# Mutations at the interface of an antibody Fv and an SCP2 domain

The starting design was an antibody Fv set against an SCP2 domain-containing protein from Agaricomycetes. All structures and outcomes described here were predicted by a structural model and remain unverified.

Target: MSDIKVEGFKSSETLAALATVFEAYSEDQKKAQIKKTNGIFELRVKNAEGKEAIWTIDMKTTGSVYKGGAKSKPNVTILLSDDTFQQLADGKLDGQKAFMTGKLKTKGNMMFATKLDGVLKATKTKAKL

Starting design: VH: EVQLVQSGAEVKKPGESLKISCKGSGYDFENSITGWVRQMPGKGLEWMGDIVPLWDKITYSEKFKVQVTISADKSISTAYLQWSSLKASDTAMYYCARRPLNYPDDDGEYSIYWGQGTLVTVSS VL: DIVMTQTPLSLSVTPGQPASISCRSSQSVVDPWDVKELHWYLQKPGQSPQLLIYKGSNRASGVPDRFSGSGSGTDFTLKISRVEAEDVGVYYCSQLLQFPHTFGQGTKVEIK

A model of the two together, with the target as the first chain:
């Protein structure tokens, strides 16, 4: 029920859906996802108008998504456009290719950045339900 | 301290194969980008390609992608540049260079370190 | 490909005098987060290149403050406020914004 959606950001719809999926997880499912991912992703997204918004995916402590910067030191901060985020979420672009072509920048541990597309795929699995 | 140590100079004949090396130390080799740069005698610098050992991901310059192979061995922190068949026009100095995979824009720890170079001479 | 054009290609300077090198790119080398993917190197005679300035204006560790970088978009400048004998060599600008990464032709700096 967090206020995830932000006008002008297509990615905020996907992030809100992800938040809903994680809120619906049982405690065992949260523990499994946290164990699998074990990372905090801070996302800095810039839209076509040049505006920036920040979200955090916490798959280390809470198993949740929230608007704003990470409340504790993130394992990785990922900088990308709104369009690039959607291409990753849609499976039309992988994270390594996005990085190598300059569509994505990272700060922190790049090993965690390669897990982002796997985390985003949770919206596709839950959307089947 | 960060170091990139390249293999020694090579004198070869056209048609021979060659593999030169660049061993990195003092940094996280796997979580870095290692690039290869050519400098022909008396000429400027040319980017040949990059490798990210973490992903075993290679990006080649179109000019070089069919002429050389870039690879790495993470277990010994070493990148390689190799030719299957050298040409006289491959005579040049070859540098490796490291830049961080992570891109800290606020911390000021961005740095690019270069190896000492490997002179490759190809003559008939 | 982003073409990098340096001017002048050669520069002869009296010791203690300033020097200025221009680097112009065929398209912007500034990313959407206003990061300037423009870097300057010095290759001293017989040596490998060494980083002087990164991201348009930041001095690399150990680089004297007589070196400075400025500019944005397509137009960048490296300045040496007082040239010393140890500054002799070839200066290159480079863009890392997109593949292929490209270098300027180099500017040879000599002492008169």
């Amino acid at each position: 029920m967090s206020d995830i959606k932000v006008e002008g950001f297509k990615s905020s719809e996907t992030l809100a859906a992800l938040a809903t999926v994680f809120e619906a997880y049982s405690e065992d499912q949260k523990k499994a996802q946290i164990k699998k991912t074990n990372g905090i992703f801070e996302l800095r997204v810039k839209n076509a108008e040049g505006k920036e918004a920040i979200w955090t995916i916490d798959m280390k402590t809470t198993g949740s998504v929230y608007k704003g910067g990470a409340k504790s030191k993130p394992n990785v901060t990922i900088l990308l456009s709104d369009d690039t985020f959607q291409q990753l979420a849609d499976g039309k672009l992988d994270g390594q290719k996005a990085f190598m072509t300059g569509k994505l920048k990272t700060k922190g541990n790049m090993m965690f950045a390669t897990k982002l597309d796997g985390v985003l795929k949770a919206t596709k699995t839950k959307a089947k339900l | 301290e960060v170091q990139l140590v390249q293999s020694g100079a090579e004198v070869k004949k056209p048609g021979e194969s060659l593999k030169i090396s660049c061993k990195g130390s003092g940094y996280d080799f796997e979580n870095s980008i290692t690039g290869w740069v050519r400098q022909m005698p008396g000429k400027g610098l040319e980017w040949m390609g990059d490798i990210v050992p973490l992903w075993d991901k290679i990006t080649y310059s179109e000019k070089f992608k069919v002429q050389v192979t870039i690879s790495a061995d993470k277990s010994i922190s070493t990148a390689y540049l190799q030719w299957s068949s050298l040409k006289a026009s491959d005579t040049a100095m070859y540098y490796c260079a490291r830049r961080p995979l992570n891109y800290p824009d606020d911390d000021g720890e961005y740095s690019i370190y270069w190896g000492q170079g490997t002179l490759v001479t190809v003559s008939s | 490909d982003i073409v990098m054009t340096q001017t002048p290609l050669s520069l002869s300077v009296t010791p203690g005098q300033p020097a200025s090198i221009s680097c112009r790119s065929s398209q912007s080398v500034v990313d959407p987060w206003d990061v300037k993917e423009l870097h300057w190197y010095l290759q001293k005679p017989g040596q490998s290149p060494q980083l002087l300035i990164y991201k348009g204006s930041n001095r690399a560790s150990g680089v004297p403050d007589r070196f400075s970088g400025s500019g944005s978009g397509t137009d960048f400048t490296l300045k040496i406020s007082r040239v010393e004998a140890e500054d002799v060599g070839v200066y290159y600008c480079s863009q890392l914004l997109q593949f292929p990464h490209t270098f300027g032709q180099g500017t040879k700096v000599e002492i008169k």

Numbering is sequential along each chain, and residues not marked heavy or light belong to the target. In CDR-H2, heavy V52, L54 and W55 covered a largely nonpolar helical patch around target F99, M100, M110 and M111. CDR-H3 reached from this patch to the strand carrying T106, while CDR-L1 lay against strand residues K46, L79, L80 and K105.

## Step 1. Heavy position 55

For the variant with W to Y at heavy position 55, predicted affinity fell relative to the starting design. The tryptophan had rested against target Q96, F99, M110 and T114, whereas the mutant could not be placed reliably. Tyrosine's smaller ring may have covered too little of this patch.

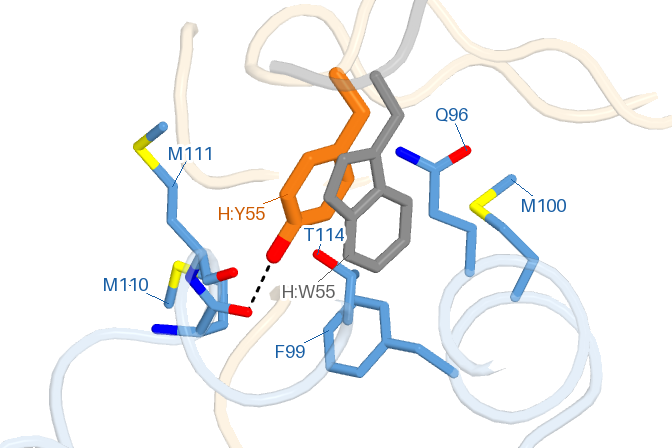
W to Y at heavy position 55, with the old side chain gray, the new one orange, and target residues including Q96, F99 and M110 blue. These views use one predicted model apiece and draw its polar contacts as dashes; a bond that most other predictions lack is treated as absent in the text.

## Step 2. Heavy positions 54 and 102

With L to Y at heavy position 54 and N to W at heavy position 102, the modelled binder appeared to underperform the running best. The leucine had touched target M111, and the asparagine had hydrogen-bonded to the backbone of G108 and M110. No dependable pose emerged, and neither enlargement could be blamed separately.

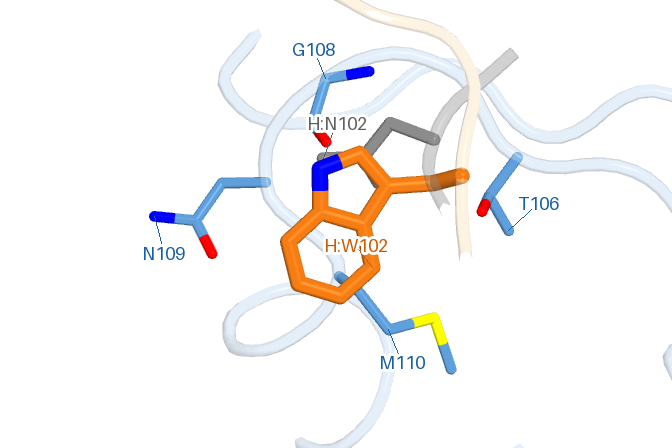
N to W at heavy position 102, beside target T106, G108, N109 and M110.

## Step 3. Heavy position 57 and light position 32

Once K to R at heavy position 57 and P to I at light position 32 were made, the binder was expected to grip more tightly than the running best. The lysine had only grazed target Q96; arginine hydrogen-bonded to it, lay against Q96 and K97, and formed a salt bridge with D94. Isoleucine kept proline's backbone hydrogen bond to K46 and added packing against K46 and S81. Either mutation could have supplied the gain, and both were carried forward.

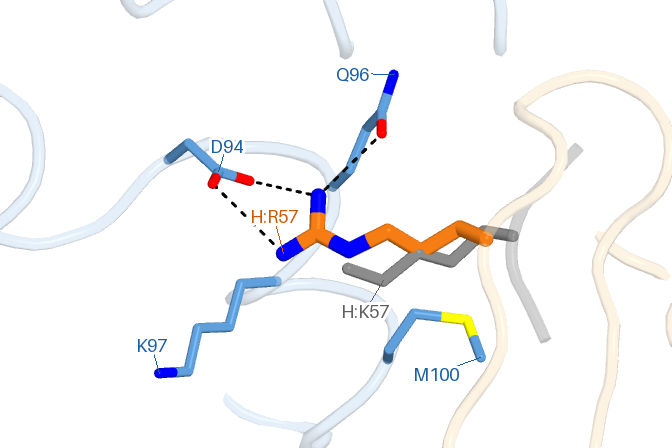
K to R at heavy position 57, beside target D94, Q96, K97 and M100.

## Step 4. Heavy position 101

The mutant with L to A at heavy position 101 was predicted to bind far more avidly than the running best, and replaced it. Alanine still touched target F99 and M110, as leucine had. Heavy V52 now reached F99 and heavy Y103 reached L79, although light W33 left L80. The smaller side chain plausibly let neighbouring residues settle closer.

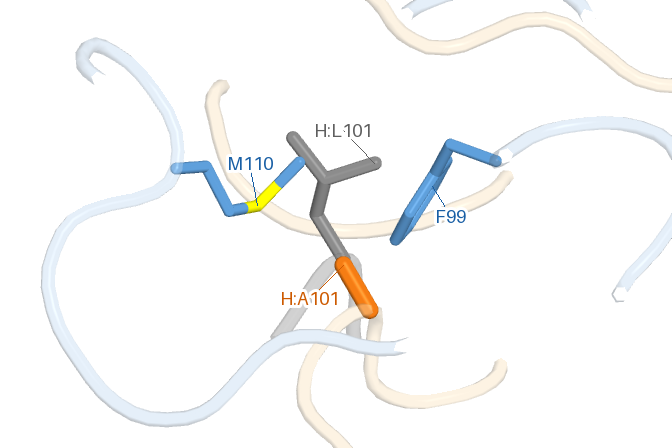
L to A at heavy position 101, beside target F99 and M110.

## Step 5. Light position 32

For I to L at light position 32, the model indicated essentially unaltered binding, so isoleucine stayed. Leucine preserved the backbone bond to target K46 and the contact with S81, but no longer packed against K46. Light E37 also lost its salt bridge to K105. Either aliphatic isomer apparently sufficed.

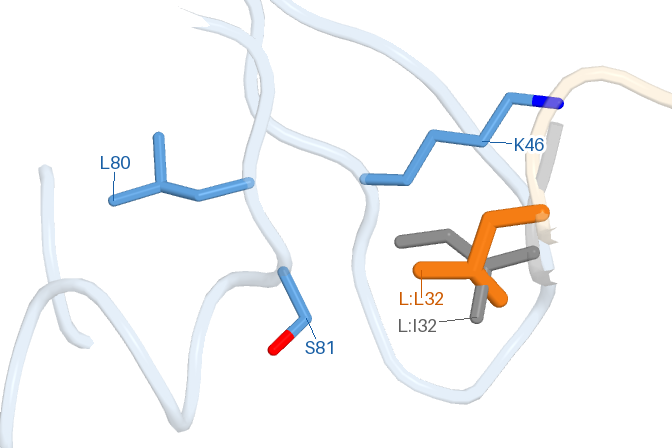
I to L at light position 32, beside target K46, L80 and S81.

## Step 6. Heavy position 52

For V to W at heavy position 52, computed affinity fell sharply relative to the running best. Valine had contacted target F99 and M100, while tryptophan met F99 and M110. Heavy I33 and heavy W55 both lost F99, and heavy L54 lost M110, suggesting that the bulky ring displaced its neighbours from the helical patch.

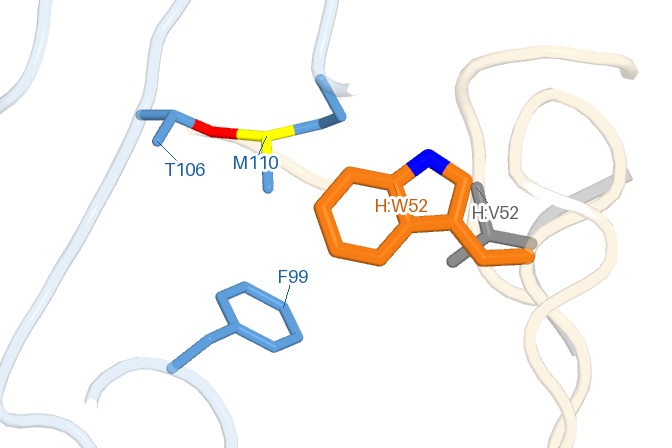
V to W at heavy position 52, with the old binder overlaid on the new pose, beside target F99, T106 and M110.

## Step 7. Heavy position 102

With N to T at heavy position 102, the binder was predicted to underperform the running best. Asparagine had lain against target K107 and hydrogen-bonded to T106 and the G108 backbone; threonine merely brushed this segment. The salt bridge from heavy D105 to K107 also disappeared. Although polar, threonine probably lacked the amide's reach and geometry.

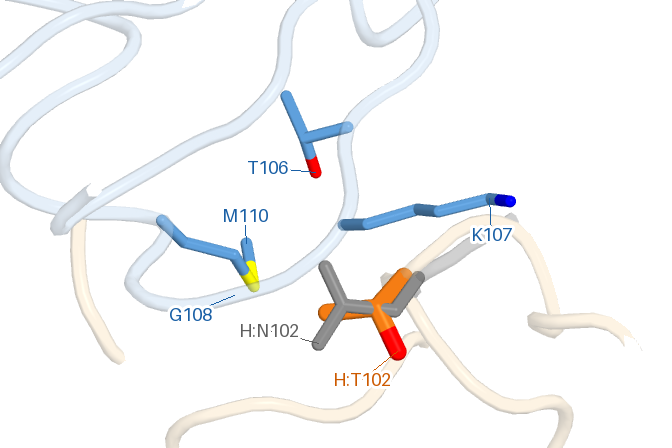
N to T at heavy position 102, beside target T106, K107, G108 and M110.

## Step 8. Light position 33

Once W to R at light position 33 was made, the expected grip was far looser than that of the running best. Tryptophan had spanned target R44, K46, E52 and L79, and the mutant had no trustworthy pose. Losing a broad aromatic face and placing a positive charge near two basic residues may both have hurt.

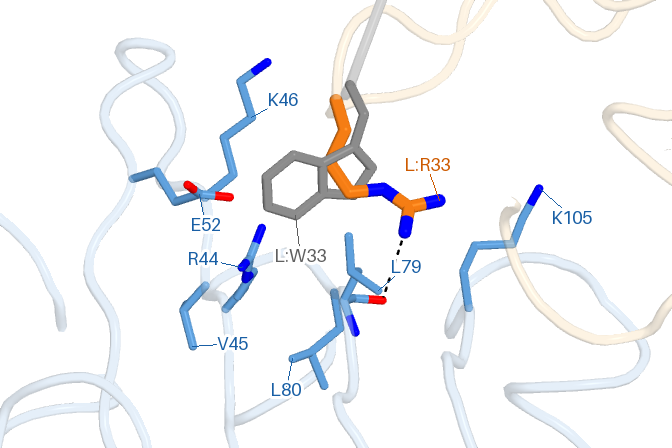
W to R at light position 33, among target residues including R44, K46, E52 and L79.

## Step 9. Heavy position 55

The mutant with W to L at heavy position 55 was expected to bind less avidly than the running best. Tryptophan had covered target Q96, F99, M110, A113 and T114, of which leucine retained only F99. Together with the tyrosine result, this suggested that the site needed the indole's breadth, beyond simple hydrophobicity or aromaticity.

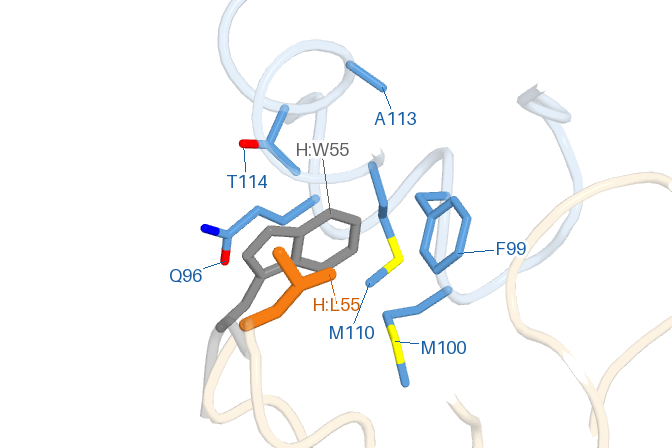
W to L at heavy position 55, among target residues including Q96, F99, M110 and T114.

## Step 10. Light position 32

For I to Y at light position 32, the model indicated impaired binding relative to the running best. Tyrosine still packed against target K46 and S81, and hydrogen-bonded to the backbone of K46, N47 and A48. These local contacts did not explain the decline. Alongside gains elsewhere, heavy V52 lost F99 and heavy D105 lost its salt bridge to K107, perhaps reflecting a shifted fit.

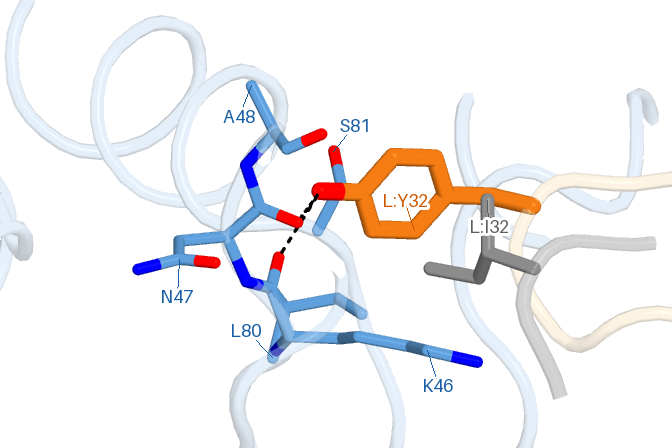
I to Y at light position 32, among target residues including K46, N47, A48 and S81.

## Step 11. Heavy position 57

For R to E at heavy position 57, predicted affinity stayed about level with the running best, which kept its arginine. Glutamate gave up the salt bridge to target D94, the hydrogen bond to Q96 and the K97 contact, but still rested on Q96 and M100. Tolerance of this charge reversal implied that the salt bridge contributed little overall.

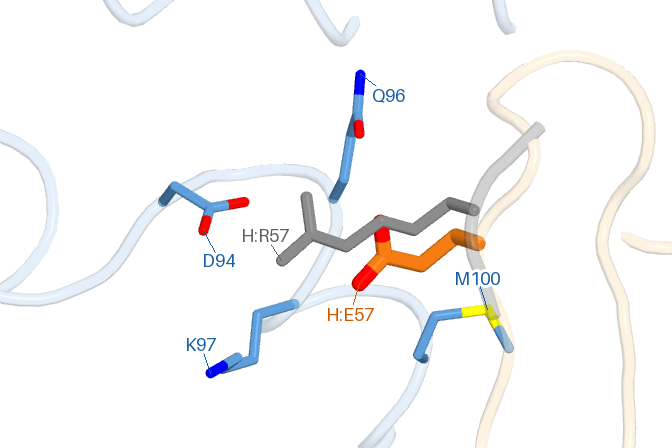
R to E at heavy position 57, beside target D94, Q96, K97 and M100.

## Step 12. Heavy positions 31 and 103

With N to I at heavy position 31 and Y to E at heavy position 103, the modelled binder appeared to match the running best, and neither mutation was kept. Isoleucine touched target M111 where asparagine had touched M110. Glutamate lost tyrosine's contact with L79 but retained K105, K107 and the main-chain hydrogen bond with T106, which requires no particular side chain.

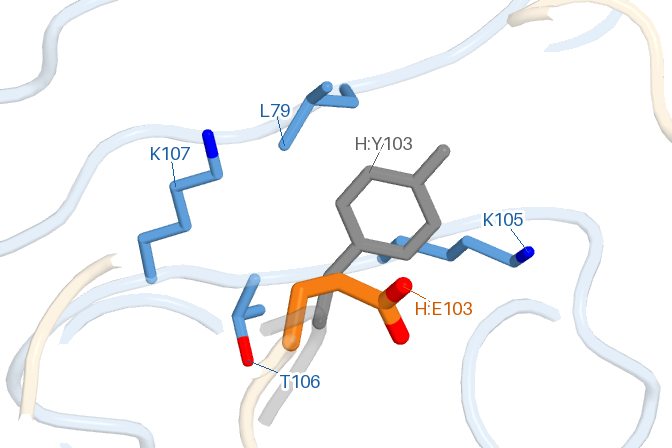
Y to E at heavy position 103, beside target L79, K105, T106 and K107.

## Step 13. Light position 99

Once F to V at light position 99 was made, the binder was predicted to grip more tightly, and it became the running best. Phenylalanine in CDR-L3 had pressed against target T101, whereas valine only skimmed M100 and T101, and heavy V52 lost target F99. The contacts did not account for the gain, although relief of crowding was possible.

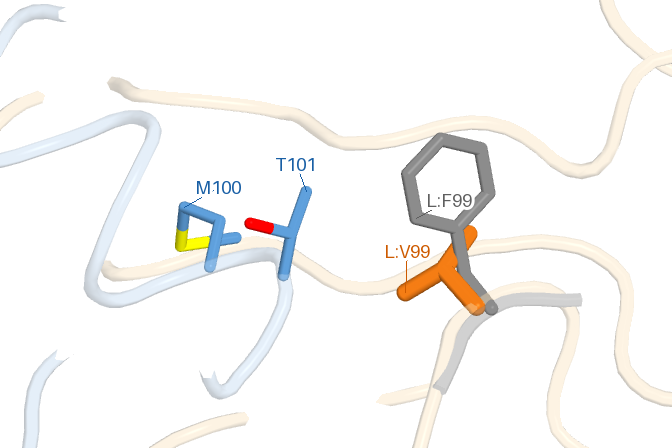
F to V at light position 99, beside target M100 and T101.

## Step 14. Heavy position 102 and light position 32

The mutant with N to D at heavy position 102 and I to E at light position 32 was predicted to bind far less avidly than the running best. Aspartate exchanged asparagine's contacts with target T106, K107 and G108 for a salt bridge to K105. Glutamate kept the backbone bond to K46 but lost isoleucine's packing. New charge pairing apparently failed to repay these losses, though the mutations' effects could not be separated.

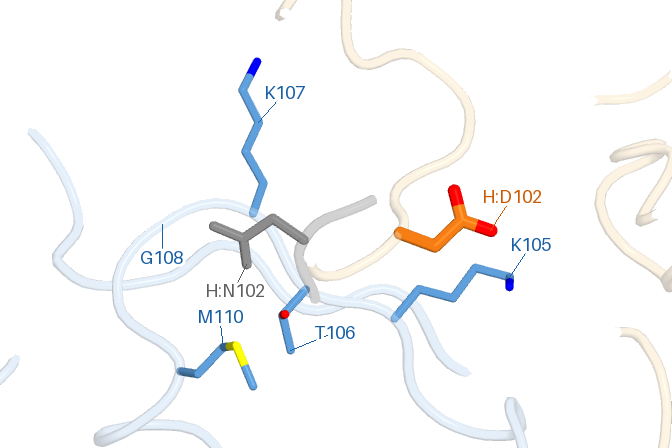
N to D at heavy position 102, among target residues including K105, T106 and G108.

## The final design and the target's preferences

The best design overall came from step 13: VH: EVQLVQSGAEVKKPGESLKISCKGSGYDFENSITGWVRQMPGKGLEWMGDIVPLWDRITYSEKFKVQVTISADKSISTAYLQWSSLKASDTAMYYCARRPANYPDDDGEYSIYWGQGTLVTVSS VL: DIVMTQTPLSLSVTPGQPASISCRSSQSVVDIWDVKELHWYLQKPGQSPQLLIYKGSNRASGVPDRFSGSGSGTDFTLKISRVEAEDVGVYYCSQLLQVPHTFGQGTKVEIK

It carried K to R at heavy position 57, L to A at heavy position 101, P to I at light position 32 and F to V at light position 99. Its interface was confidently modelled, and its predicted binding far exceeded that of the start.

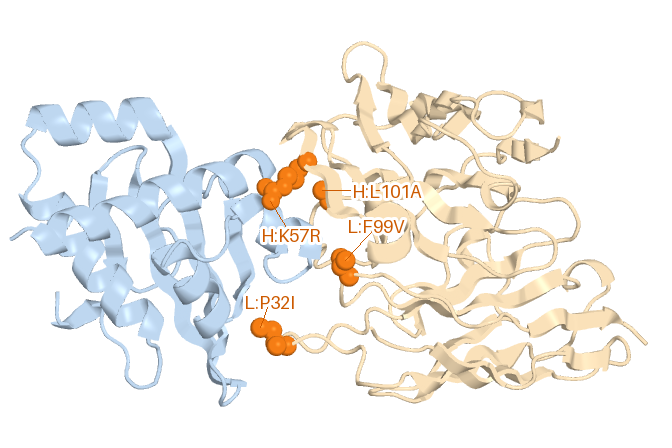
The final complex, with the target pale blue, the binder pale orange and side chains differing from the start as orange spheres.

The predictions favored an interface carried by two tryptophans and an amide: heavy W55 on the helical patch at target F99 and M110, light W33 on the strands around K46 and L79, and heavy N102 bonded to T106 and G108. Around them, compact nonpolar side chains suited heavy positions 52 and 101 and light position 99, and isoleucine or leucine suited light position 32. Heavy position 57 accepted either charge. The changes to avoid were replacing either tryptophan or the asparagine, and adding aromatic bulk at heavy position 52 or light position 32.